The target is bacterial GMP synthase (glutamine-hydrolyzing).

Target sequence: MKKEYCDLLRRADAIFIEELRKADLYDKVSQAFTVFLPVRSVGVMGDGRKYDWVVSLRAVETIDFMTAHWAHLPYDFLGRVSNRIINEVNGISRVVYDISGKPPATIEWE

Starting minibinder: HLSPGERERRIQREIRQARRFVSAIFARMEAAYVEQLKPQGGAAIRALRRLFAEAFEINMEVFAEIVRRQ

Modelled complex:
Amino acid sequence: MKKEYCDLLRRADAIFIEELRKADLYDKVSQAFTVFLPVRSVGVMGDGRKYDWVVSLRAVETIDFMTAHWAHLPYDFLGRVSNRIINEVNGISRVVYDISGKPPATIEWE
Amino acid sequence: HLSPGERERRIQREIRQARRFVSAIFARMEAAYVEQLKPQGGAAIRALRRLFAEAFEINMEVFAEIVRRQ
Repeated sequence: MKKEYCDLLRRADAIFIEELRKADLYDKVSQAFTVFLPVRSVGVMGDGRKYDWVVSLRAVETIDFMTAHWAHLPYDFLGRVSNRIINEVNGISRVVYDISGKPPATIEWE
Repeated sequence: HLSPGERERRIQREIRQARRFVSAIFARMEAAYVEQLKPQGGAAIRALRRLFAEAFEINMEVFAEIVRRQ
């Protein structure tokens, strides 16, 4: 496994969690994490950079035992997290937030 | 707060939830990229599938580490 990408994801996740705690949002979501996407951001290639990957932020709130939806985090918070990740984590050039309502819209409990 | 058994059940639940989410996203992205790569042939498609498989393992390893640290 590529250690470089694991370290990149660890740093992005630490930023997201730190900002959640600072904004008093950490305990208001049932799950929050970052996802490394094996895709490149549009338009940046061959300029000397080796790092142009994309990460997705994911946060969910549990409505009931079988149902969850994406967390309605403030837009200024998402912007702040995105800017920090891009500026501080070498190799990440774009951050996205998943607001899809269908799969995976439901948390399965076992 | 939680007993060791309750904590382990919570950790496994969180890992399953994250796995389902990442798997679903990766399946959709991979399918879209495979469609774009069809003219380039099977070797390109196989390399793409390997890339997604490696990225999936990266995500699951890091997530499991983080959730157990909490």

All structures and outcomes here are a model's predictions, and none has been measured.

## Q17H and E65W

For the Q17H and E65W variant, predicted affinity stays level with the parent, our starting design. On binder helix 1, position 17 only grazes target Q31 either way. On helix 2, E65 trades its salt bridge with target R10 for a tryptophan lying against that arginine, which may compensate. Neither mutation is kept.

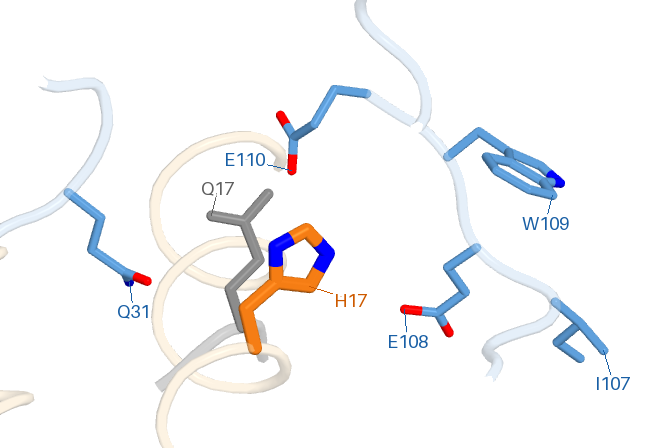
Q17H, with the old side chain gray, the new one orange, and target Q31 and I107 through E110 blue. Only one of the repeated predictions is pictured each time, with dashes for its possible hydrogen bonds; the text goes by what most predictions agree on, which may be fewer bonds.

## A18M

Flagging A18M: its modelled binding is probably indistinguishable from the parent's. Both side chains reach from helix 1 to target F33. Binder E61 gains a salt bridge to target R10, but helix 1 loses contacts with target Q31, V35 and E110, so the changes may cancel. Alanine stays.

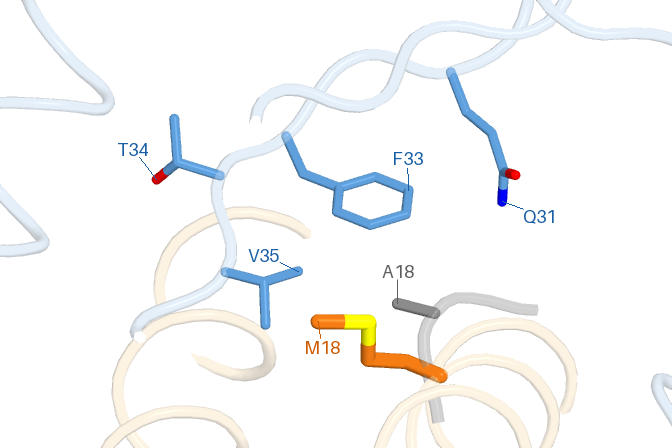
A18M beside target Q31, F33, T34 and V35.

## Y33R

Consider Y33R. Relative to the parent, predicted affinity is raised. The helix 1 tyrosine rests on target V39, whereas arginine merely brushes P38 and V39, so local contacts don't explain the gain. Perhaps a charged residue suits this edge of the interface. Elsewhere, binder A24 meets target W109, and binder R16 loses its salt bridge to target E110. This variant becomes the parent.

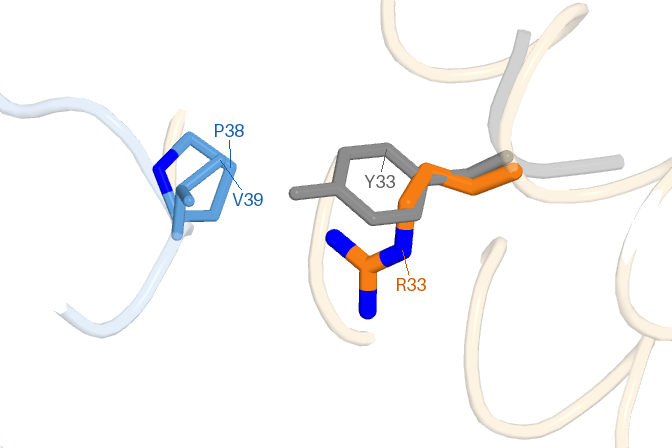
Y33R near target P38 and V39.

## A55I

The predicted binding verdict on A55I: improved. This helix 2 alanine sits against target F36 and P38, and isoleucine keeps both while reaching target W53. Some neighboring contacts rearrange or drop away, but the larger hydrophobic side chain plausibly fills the space better. A55I carries forward.

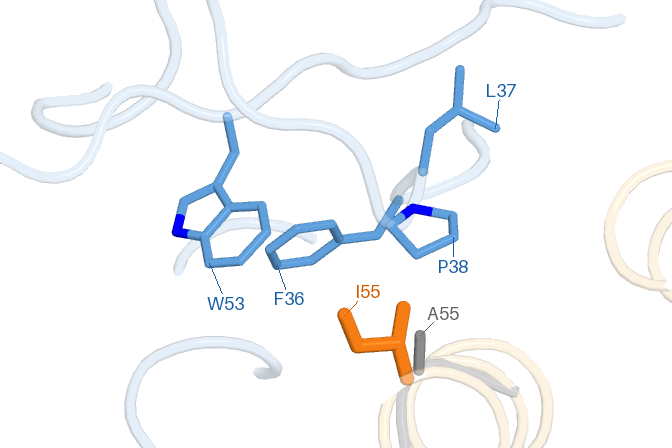
A55I among target F36, L37, P38 and W53.

## V22R

For the V22R variant, computed affinity falls far below the parent's. Valine on helix 1 nestles against target V35, while arginine leans on target F33 instead. The binder shifts, and its E14, A18 and F21 all lose contacts. A long, charged side chain seems to fit poorly on this hydrophobic patch, and valine stays.

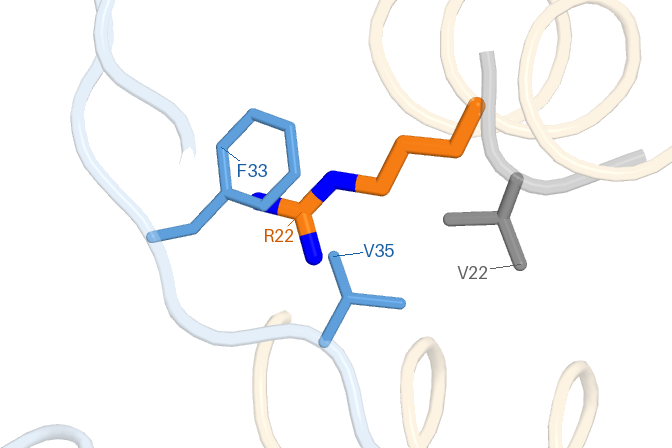
V22R with target F33 and V35.

## F63K

Flagging F63K: it is expected to bind far more loosely than the parent. The helix 2 phenylalanine lies against target F33, and with lysine the model cannot place the binder reliably. Replacing an aromatic ring with a charge likely dismantles part of the hydrophobic core of the interface. The mutation is dropped.

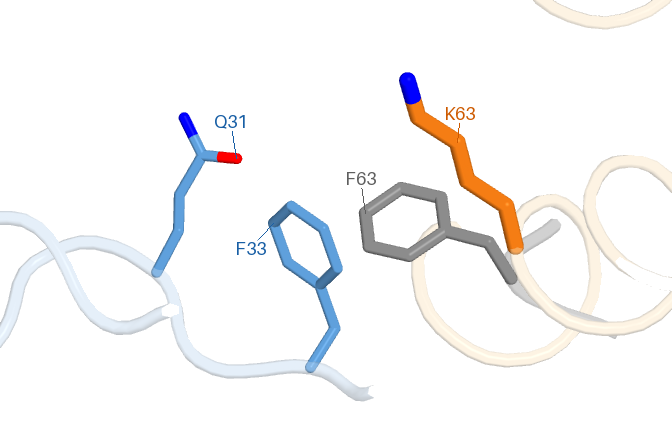
F63K near target Q31 and F33.

## F26M

Consider F26M. Predicted affinity is lowered relative to the parent. Both helix 1 residues touch target P38, and binder N59 even gains contact with target V35, so the contacts alone don't explain the loss. A flat, rigid ring may cover proline better than a flexible chain does. Phenylalanine remains.

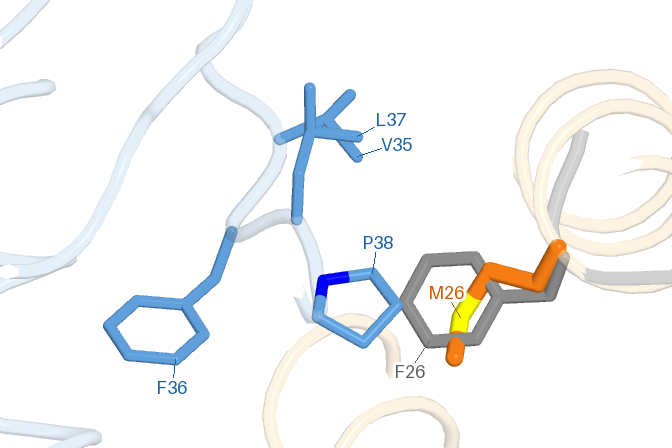
F26M alongside target V35 through P38.

## E65V

The computed binding verdict on E65V: worsened. Glutamate on helix 2 forms a salt bridge with target R10, while valine makes no lasting target contact. Since tryptophan touches R10 and is tolerated alongside Q17H, reaching that arginine may matter more than charge itself. The parent keeps E65.

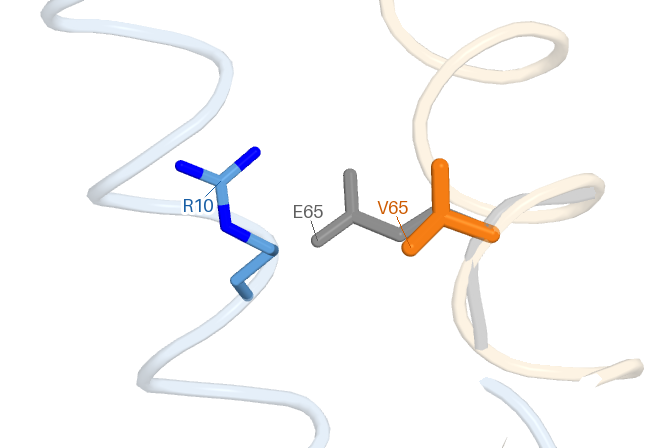
E65V opposite target R10.

## R28V and E61R

For the R28V and E61R variant, modelled affinity stays level with the parent. Position 28 on helix 1 has no stable target partner before or after. On helix 2, position 61 goes from skimming target C6 and R10 to resting on target M1, with no evident net benefit. Neither mutation carries forward.

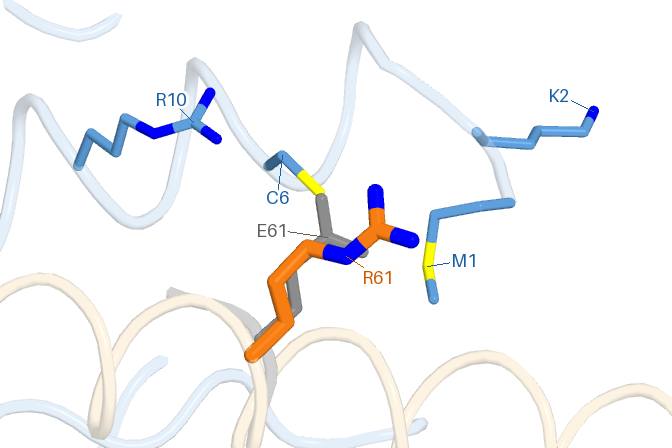
E61R with target M1, K2, C6 and R10.

## N59V

Flagging N59V: predicted binding is far looser than the parent's. The helix 2 asparagine sits against target F36 and hydrogen bonds to its backbone. Valine's side chain cannot make that bond, and the variant has no dependable binding pose. This suggests that the asparagine holds the helix in register, and it stays.

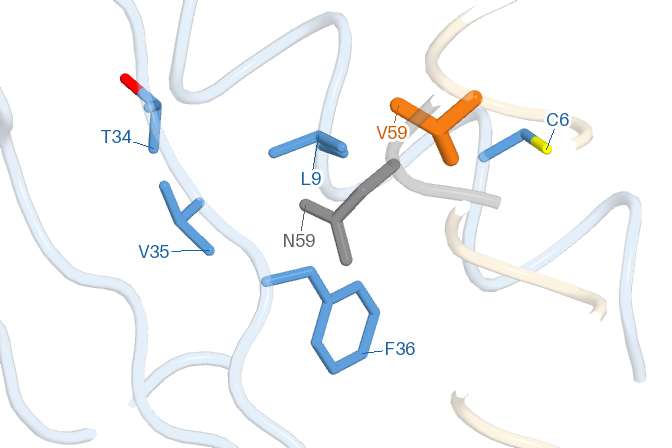
N59V, laid onto the parent's pose, with target C6, L9 and T34 through F36.

## R33L

Consider R33L. Against the parent, expected affinity is lowered. The helix 1 arginine only grazes target P38, and leucine finds no steady partner, too small a change to explain the result. With tyrosine also ranking below arginine, a preference for charge or polarity here seems plausible. Arginine is retained.

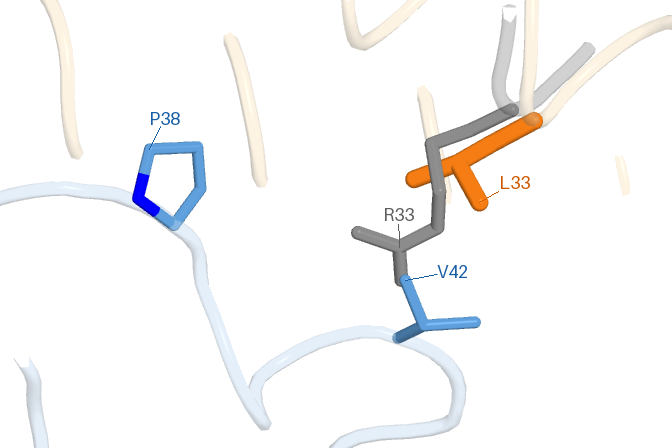
R33L near target P38 and V42.

## R28Q

The predicted binding verdict on R28Q: steady. Neither arginine nor glutamine consistently touches the target from this helix 1 position, so removing the charge apparently costs little. The parent is unchanged.

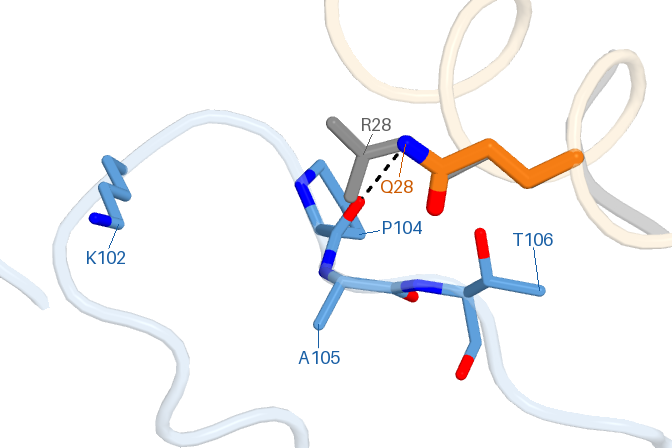
R28Q with target K102, P104, A105 and T106.

## F21Y and I58V

For the F21Y and I58V variant, predicted affinity rises above the parent's. On helix 1, tyrosine keeps phenylalanine's contacts with target F33, R58 and D98, loses V35, and adds a hydrogen bond to D98. On helix 2, the smaller valine still meets target K2, Y5 and C6.

Nearby, binder E54 and I55 now touch target Y5, and E54 hydrogen bonds to the backbone of target K2. Either the new hydroxyl or a closer fit of helix 2 could be responsible, since the mutations arrive together. Both join the parent.

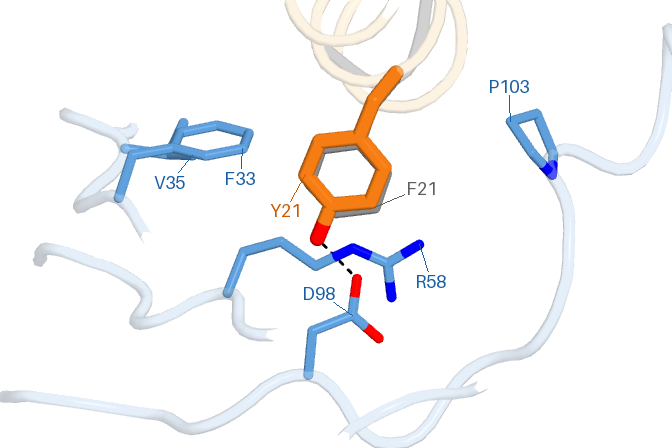
F21Y among target F33, V35, R58, D98 and P103.

## Y21Q

Flagging Y21Q: in the model, it probably binds much like the parent. Glutamine gives up the bond to target D98 but hydrogen bonds to target Q31 and R58, while touching F33 and P103. This partly polar site seems to accept different hydrogen bonding arrangements from helix 1. Tyrosine stays.

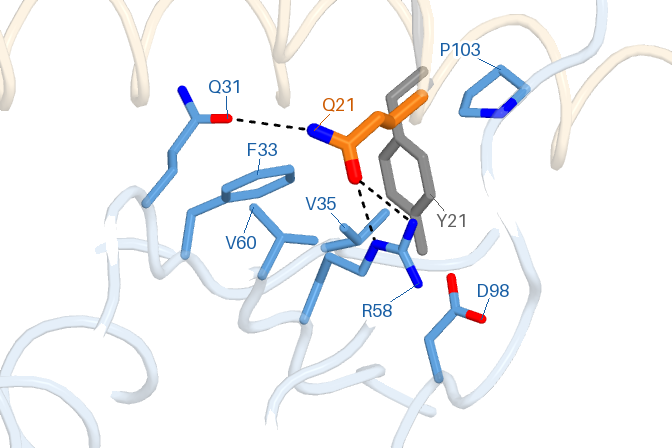
Y21Q surrounded by target residues including Q31, F33, R58, D98 and P103.

## R19K

Consider R19K. Computed affinity is neither raised nor lowered relative to the parent. The swap preserves a positive charge on helix 1, and neither side chain engages the target, which fits the flat result. It is not kept.

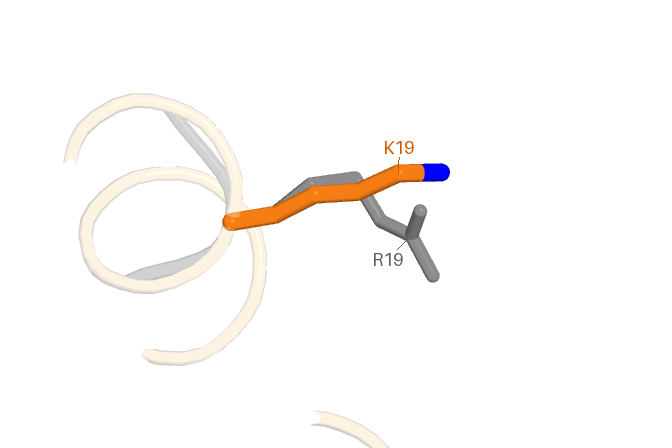
R19K, with no target residue close enough to draw.

## A18L and R28F

The modelled binding verdict on A18L with R28F: steady. Both lie on helix 1. Leucine touches target F33 as alanine does, while phenylalanine loses the contact with target P104 that R28 makes in this parent. Hydrogen bonds to target Q31 and Y26 also disappear. As with methionine, extra bulk at position 18 brings no apparent reward, and the parent stands.

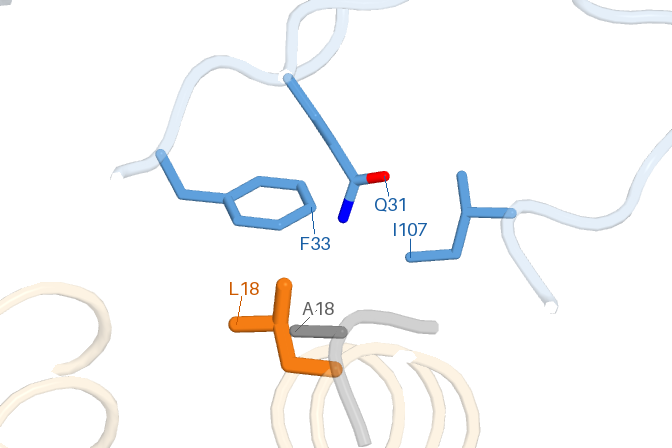
A18L beside target Q31, F33 and I107.

## E14Q

For the E14Q variant, predicted affinity stays level with the parent. E14 on helix 1 has a backbone hydrogen bond with target Q31, whereas glutamine just brushes target S30 and Q31. That bond may be dispensable, or offset by binder A24 settling against target P104. Glutamate remains.

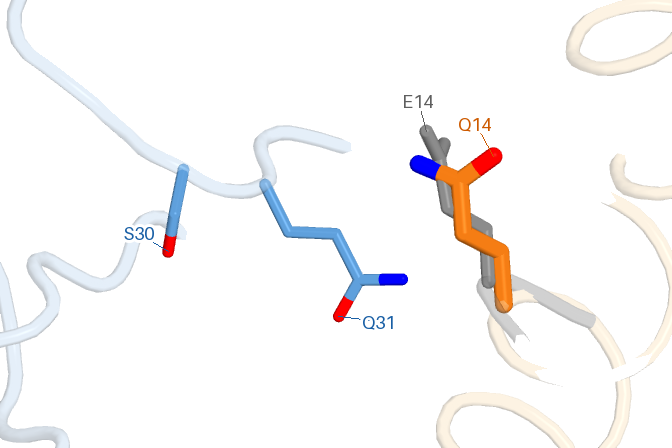
E14Q near target S30 and Q31.

## V22Y and E57D

Flagging V22Y with E57D: the pair is expected to bind more loosely than the parent. Tyrosine on helix 1 keeps target V35, reaches F33 and hydrogen bonds to D98, but binder A18 and Y21 lose their hold on target F33. Position 57 on helix 2 only grazes target K2 either way. Crowding by tyrosine would echo V22R, though E57D cannot be ruled out. Neither is kept.

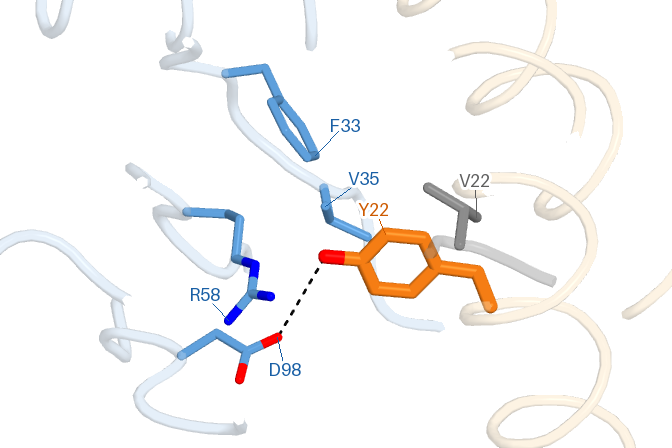
V22Y with target F33, V35, R58 and D98.

## The final design

The best design overall is the F21Y and I58V variant, which inherits Y33R and A55I. Its predicted binding is far better than that of the starting design.

Final sequence: HLSPGERERRIQREIRQARRYVSAIFARMEAARVEQLKPQGGAAIRALRRLFAEIFEVNMEVFAEIVRRQ

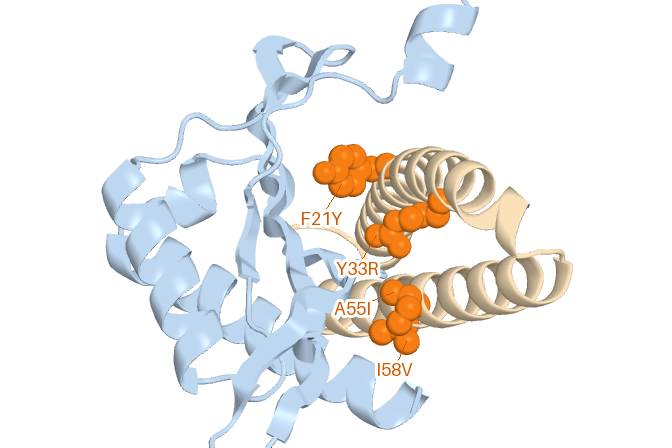
The final complex, with the target pale blue, the binder pale orange, and side chains that differ from the start as orange spheres.

## What this target wants

The predictions favor a binder that covers the target's hydrophobic stretch from F33 to P38 with well-fitted side chains. That means aromatic rings at binder positions 63 and 26, against target F33 and P38 respectively, a compact valine at 22 against target V35, and isoleucine over alanine at 55 against target F36 and P38. Among them, binder N59 supplies a seemingly crucial hydrogen bond to the target backbone.

Around this core, they favor a side chain at binder position 65 that reaches target R10, and arginine over tyrosine or leucine at binder position 33. Tyrosine or glutamine at 21 does well alongside valine at 58, while binder positions 14, 18, 19 and 28 tolerate the substitutions tried.

In the binder, the predictions warn against positive charges at 22 or 63, losing the ring at 26 or the amide at 59, a short hydrophobic residue at 65, and probably extra bulk at 22.